Client: Which surface of the target does this binder cover?

Consultant: It lies across a patch of strands, a neighbouring loop and one face of a helix on a winged helix-turn-helix transcriptional regulator from Micrococcales. Each variant's structure and binding change are computed, not measured.

Client: Here is the target: MEDIGSRRHREVPPGSDHSDHAEQVRAKMPHTPHVSDLADIFRLLGDPGRVRILIALLPGPMAVHDIARVVDASESSVSHALRLLRAHRVVGVKREGRHAYYALADSHVRVLLELGLEHVGHLVLLHPEDEHDDQLGARSDGARRTIESGDL

And the starting design, a 91-residue minibinder: SLMLRAWYFESIAASDLLAAKTLIDMAENGAPDELFNGLARVFYRNKAEYDELMAEGFRLPPEDEEEVERYAAIAEETIRRELAEQRRRRQ

The predicted pose of the binder on its target:
Amino acid sequence: MEDIGSRRHREVPPGSDHSDHAEQVRAKMPHTPHVSDLADIFRLLGDPGRVRILIALLPGPMAVHDIARVVDASESSVSHALRLLRAHRVVGVKREGRHAYYALADSHVRVLLELGLEHVGHLVLLHPEDEHDDQLGARSDGARRTIESGDL
Amino acid sequence: SLMLRAWYFESIAASDLLAAKTLIDMAENGAPDELFNGLARVFYRNKAEYDELMAEGFRLPPEDEEEVERYAAIAEETIRRELAEQRRRRQ
């Protein structure tokens, strides 16, 4: 005897459970333009020279020659990198007096960069004088292995 | 300069808000502990900068300040709960 529910089962091929997962994933895939935009962000950040400039801008706006000094690069090379970063709206520029200052203009890029720095253990802008480590020091059981010889 | 510090303040506020919203979403959706904890540190770093610049007298439009501060409060509670849950899972 065929129940209505049995018909549902018959239309699902054997092993369809793994097919259902793939279909659910497919239905949630972003549009192609969004994937391309994401890939462009990673390509933009895939250059150590550009990353150094972005890190230098984390604590605030800076003029080109100061950026060049911080990252130990020529002004010409920094200006070239800044032009590309500005074209993608990752940095902005504002004039104050006779000088042009560059700063991070994209909060998603800032957060992504800061998270990446946290992952690789470079916490320059999260220096110990910041209360963040102590507040997060919720010492939540492993935030800092080396000075946590006691682990709390 | 005041103009440059105001520009920095706007950037910090936007980043703090984004980190807060992302932490709230991660708690709802079950992110790995290391990822959640890393972003929580980013959030507190930006919040400390936000609070410092507010104390210096920098301001956003009132509705923007309210949004930033509301989500920061929610994120702080979220972090507290998630860290407590992490400790329970380690037992």

How do they meet?

Consultant: The binder's first helix sets M3, L4, W7 and Y8 against the target's strands and loop, then runs along the target helix by R110 and V111. Its second helix reaches target E114, L115 and E118.

Client: Binder S15, in the first helix, rests against target R110 and hydrogen-bonds to it. Is predicted binding gained or reduced with S15A?

Consultant: Gained. The binder shifts, and its A15 still touches target R110 without the hydrogen bond. Alanine is small and favors helices, which probably outweighs that loss. This variant becomes the running best.

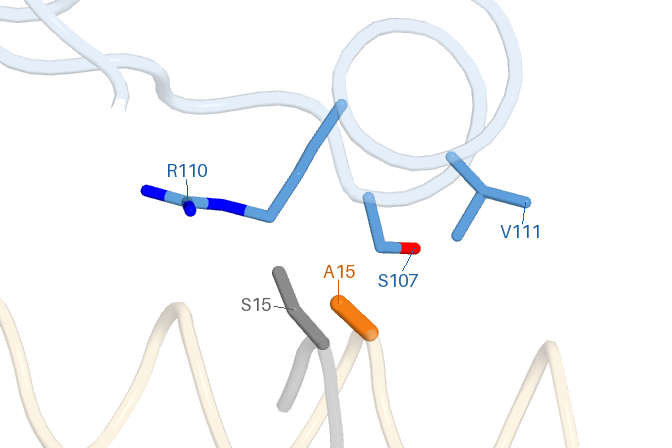
S15A near target S107, R110 and V111, with the old side chain gray, the new one orange and target residues blue. In every panel, a dashed line is a polar contact in that particular model; the text follows the consensus of the predictions, so the two can differ.

Client: Binder E85, in the third helix, has no lasting contact with the target. Does E85K weaken binding?

Consultant: No, predicted binding looks unaffected. Lysine finds no stable partner either, which may be why reversing the charge matters so little. The edit is not kept.

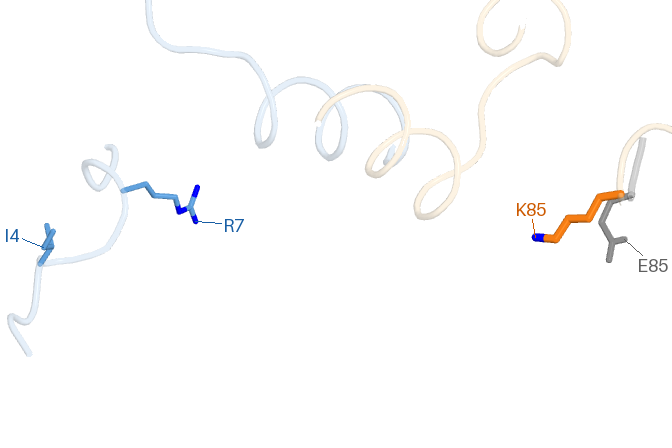
E85K, shown with target I4 and R7.

Client: At that same position, is the E85L variant better, worse, or the same as the running best for binding?

Consultant: The same, as modelled. Leucine also stays out of the interface, so the position seems to tolerate either charge or a nonpolar side chain. Glutamate stays.

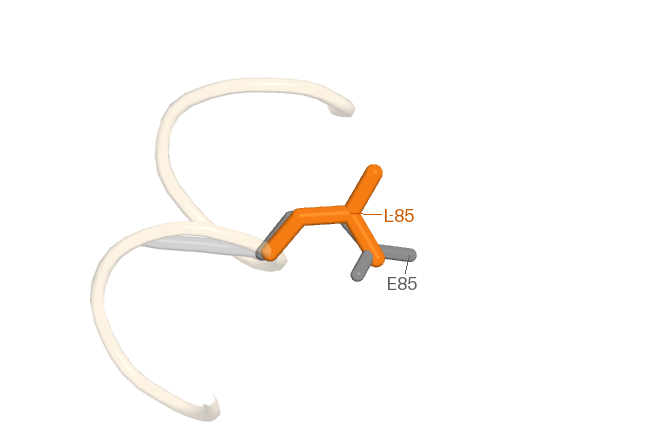
E85L, with the old binder laid onto the new pose and no target residue near enough to draw.

Client: Binder W7 lies against target P61, G92, V93, K94, Y101, Y102 and A103. Binder L39 grazes target V111 and L115, binder R41 forms a salt bridge with target E118, and binder E82 is off the interface. Would W7Y/L39D/R41I/E82Y disrupt binding?

Consultant: Yes, predicted binding is severely disrupted, and the variant is dropped. No reliable arrangement emerges, so its contacts are unknown. A smaller ring, a charge beside nonpolar residues and a lost salt bridge are all plausible causes.

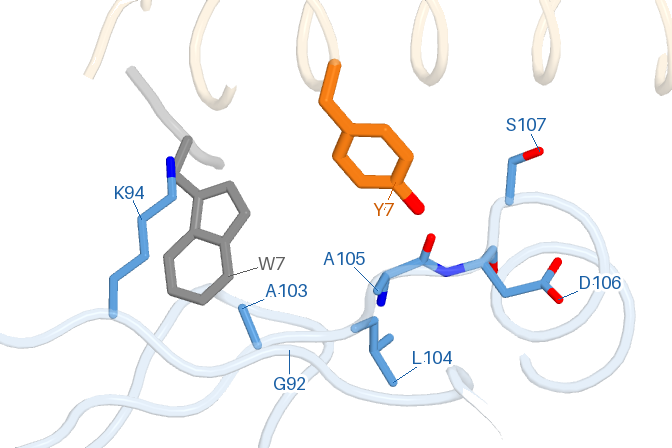
W7Y, with the variant laid onto the earlier pose, near target G92, K94 and A103.

Client: Binder L4 nestles against target P61, E96 and Y101, while binder E82, E85 and R89 have no regular partners there. Is the L4Y/E82D/E85R/R89E variant worse at binding than the running best?

Consultant: Yes, it is predicted to be far worse. Tyrosine keeps target P61 and E96 but loses Y101. The binder moves, its S1 and M3 let go of target E96, and its W7 leaves target Y102. The bulky ring may unsettle this patch, though the other edits could contribute. None is kept.

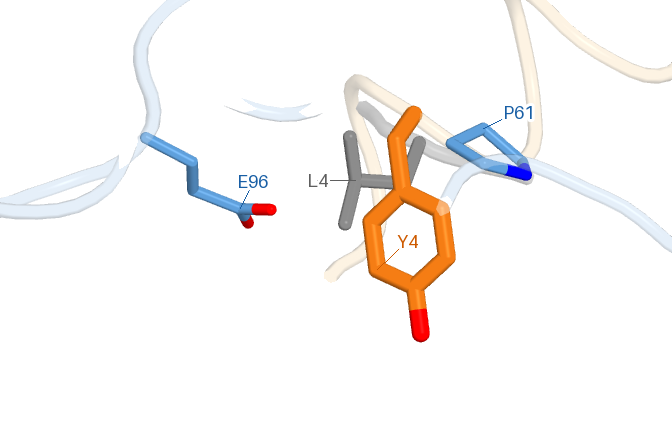
L4Y beside target P61 and E96, with the old binder laid onto the new pose.

Client: Take that leucine alone. Is binding gained or reduced with L4F?

Consultant: Reduced, in the prediction. Phenylalanine still touches target P61, E96 and Y101, but the pose shifts, parting binder M3 from target K94 and binder W7 from target Y102. The ring seems to fit at its neighbours' expense, so leucine stays.

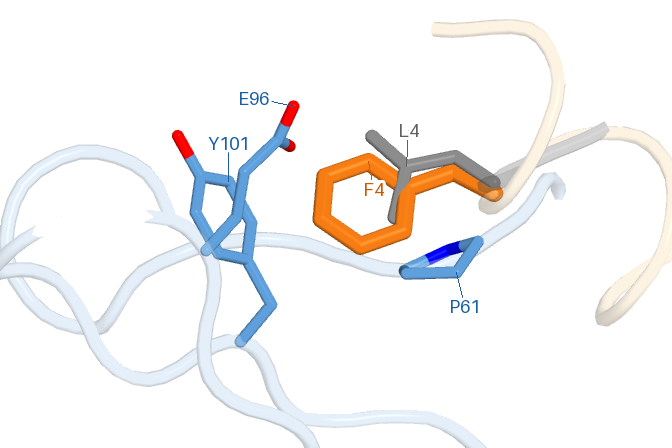
L4F among target P61, E96 and Y101, with the old binder laid onto the new pose.

Client: Binder S1 hydrogen-bonds to target E96, which binder L4 also touches. Binder A15 meets target R110, and binder E85 is free. Does S1A/L4F/A15V/E85M weaken binding?

Consultant: Yes, predicted binding falls sharply, and the binder cannot be placed with confidence. L4F is already unfavorable alone. Removing the serine hydroxyl and putting a beta-branched valine in the helix may add to the cost. The running best stands.

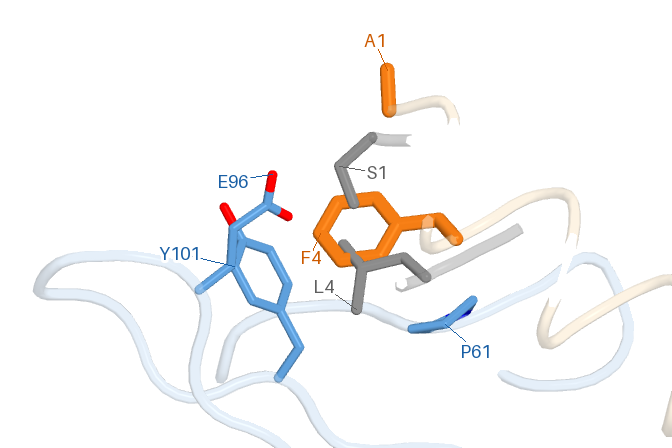
L4F and S1A with target P61, E96 and Y101.

Client: Binder Y8 lies on target P59 and G60, binder L4 on neighbouring target P61, and binder E82 outside the site. Is L4I/Y8R/E82W better, worse, or the same for binding?

Consultant: Far worse, as computed, so it is set aside. The binder shifts, isoleucine loses target E96, and arginine replaces the ring's packing with a hydrogen bond to the backbone of target P59. Poorer shape matching is a likely cause, but the edits cannot be separated.

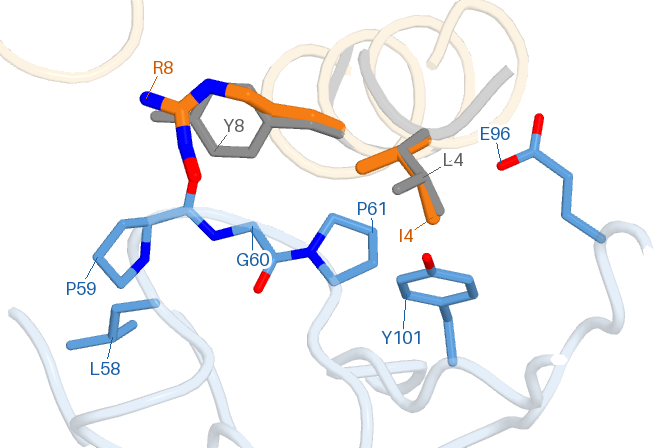
Y8R and L4I near target P59, G60, P61, E96 and Y101, with the old binder laid onto the new pose.

Client: Binder W7 covers the strands, and binder I12 brushes target R110. Binder V42 touches target E114, and binder R45 pairs with target E118. Would W7Y/I12E/V42K/R45Y disrupt binding?

Consultant: Yes, heavy disruption is predicted, with no dependable pose. Both variants containing W7Y fare badly, hinting that tryptophan's broad ring matters. This one also removes a salt bridge and introduces new charges, so the cause stays open. Nothing carries forward.

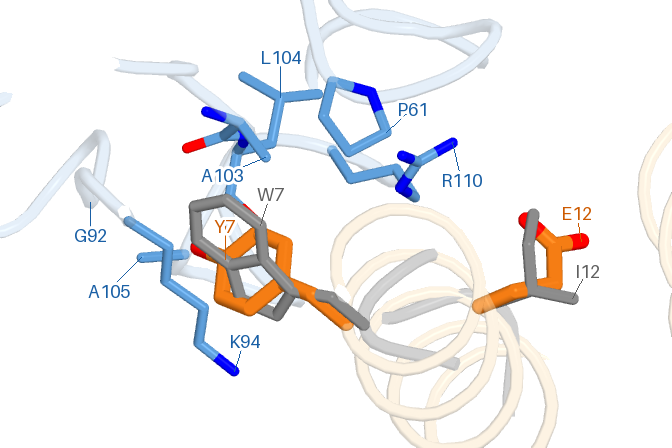
W7Y and I12E near target P61, K94, A103 and R110, with the variant laid onto the earlier pose.

Client: Binder S1 and L4 both meet target E96, binder R41 pairs with target E118, and binder E82 has no partner. Is S1R/L4Y/R41K/E82Q worse at binding than the running best?

Consultant: Yes, it is expected to be much worse and is discarded. Lysine preserves the salt bridge and tyrosine keeps leucine's partners, but binder R1 has no hold on target E96. Binder W7 again loses target Y102, which fits the idea that a ring at binder position 4 disturbs it.

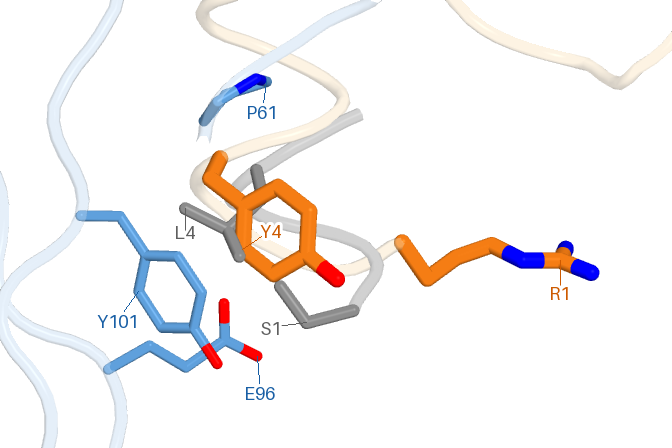
L4Y and S1R with target P61, E96 and Y101.

Client: Binder A14 skims target S107, and binder L18 presses on target S107, H108 and V111. Binder Y44 and E52, in the second helix, make no consistent contact. Is binding gained or reduced with A14G/L18A/Y44L/E52R?

Consultant: Gained, by prediction. Binder G14 still skims target S107, binder A18 rests on target H108, binder L44 just reaches target S149, and binder R52 stays free. The pose shifts, bringing binder A19 onto target V111 and binder R41 and L83 onto target L152. Smaller side chains may let the helices settle together, though no single edit can take the credit. All four enter the running best.

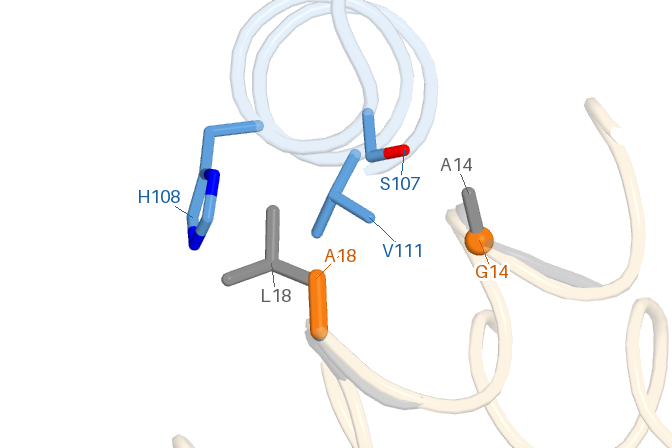
L18A and A14G facing target S107, H108 and V111, with the old binder laid onto the new pose.

Client: Binder L83 now lies against target D151 and L152. Binder L4 still meets target P61, E96 and Y101, and binder I12 grazes target R110. Does L4Q/I12H/L83R weaken binding?

Consultant: Yes, modelled binding is much weaker, with no trustworthy placement. Each edit makes a nonpolar side chain more polar, so lost hydrophobic packing is a reasonable guess. The variant is dropped.

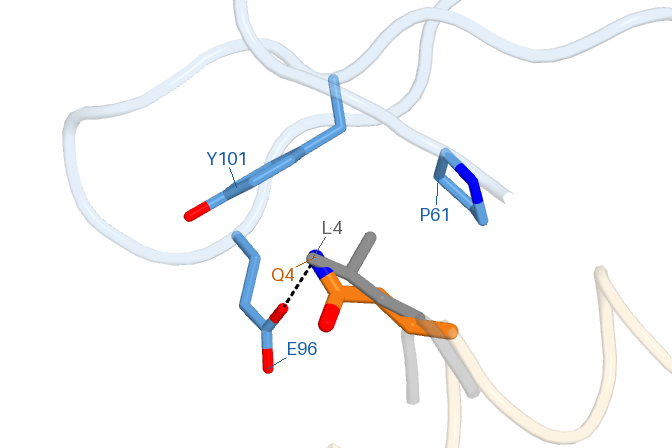
L4Q beside target P61, E96 and Y101.

Client: Binder R45 forms a salt bridge with target E118, while binder E34 and R87 lack stable contacts. Is E34F/R45L/R87Y better, worse, or the same for binding?

Consultant: About the same, as predicted. The binder shifts, its L45 meets target L123, and its V42 picks up target L115. Neither new ring engages the target. The added packing may offset the lost salt bridge, and the running best is unchanged.

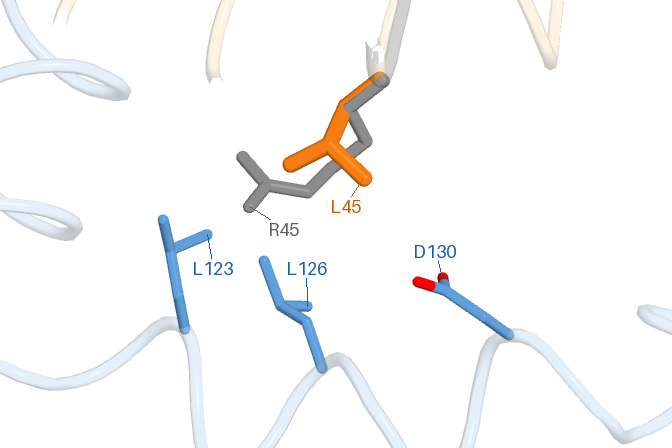
R45L near target L123, L126 and D130, with the old binder laid onto the new pose.

Client: Binder S11 hydrogen-bonds to target R110, and binder D16 and E49 sit off the interface. Would S11G/D16V/E49K disrupt binding?

Consultant: No, it enhances predicted binding and becomes the running best. Glycine only brushes target R110, the valine and lysine make no lasting contact, and binder R41 and L83 lose target L152. The contacts do not explain this gain.

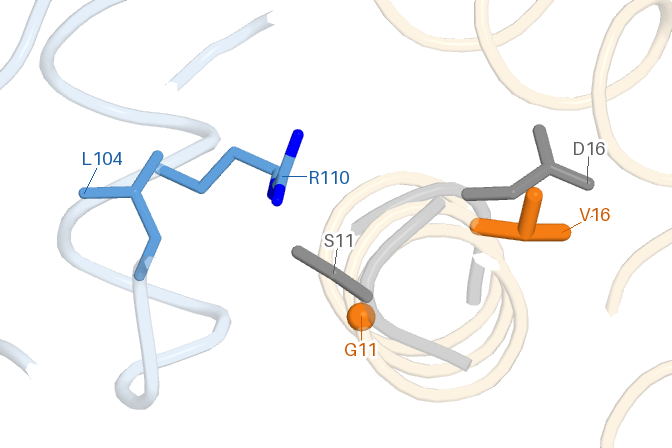
S11G and D16V with target L104 and R110.

Client: Binder Y8 covers target P59 and G60, and binder A18 now touches target S107 and H108. Binder L39 grazes target V111 and L115, and binder E56 is free. Is Y8F/A18P/L39T/E56I worse at binding than the running best?

Consultant: Yes, it is predicted to be far worse, with no reliable pose, and is not kept. Proline is a natural suspect because it breaks a helix's backbone hydrogen bonding, but it does not appear alone.

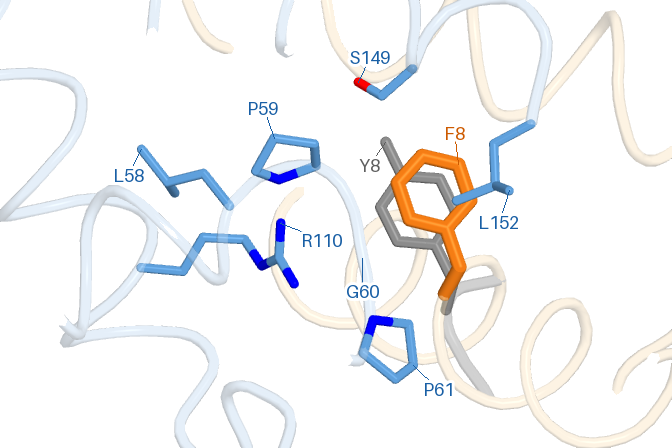
Y8F near target L58, P59, G60 and P61, with the variant laid onto the earlier pose.

Client: Which design is best overall?

Consultant: The one carrying S11G/A14G/S15A/D16V/L18A/Y44L/E49K/E52R. It is predicted to bind far better than the start, with a confidently modelled interface.

Its sequence is: SLMLRAWYFEGIAGAVLAAAKTLIDMAENGAPDELFNGLARVFLRNKAKYDRLMAEGFRLPPEDEEEVERYAAIAEETIRRELAEQRRRRQ

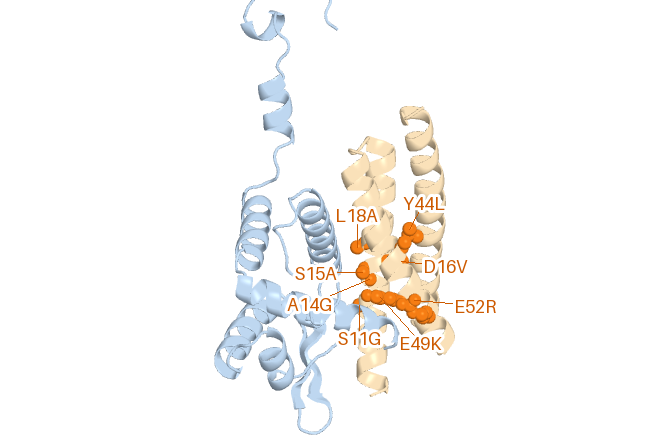
The whole final complex, with the target pale blue, the binder pale orange and side chains that differ from the start as orange spheres.

Client: So what does this target want from a binder?

Consultant: Over the strands and loop, the predictions favor closely fitted hydrophobic side chains: binder W7 spread across the strands, binder L4 against target P61 and Y101, and binder Y8 on target P59 and G60. Binder S1 and M3 hold target E96 alongside.

Facing target S107 through V111, they favor small residues: alanine at binder position 15 and, on evidence from combined edits only, glycine at 11 and 14 and alanine at 18. Farther along, the best design supplies polar partners. Binder R41 and R45 pair with target E118, although the R45 bridge appears replaceable. Binder N46 hydrogen-bonds to target E114, and binder E34 to target H122.

The predictions argue against phenylalanine at binder position 4 and, less directly, against other replacements there, a smaller ring at 7, losing serine at 1, or proline within the first helix. Editing binder position 85 alone offers no predicted gain.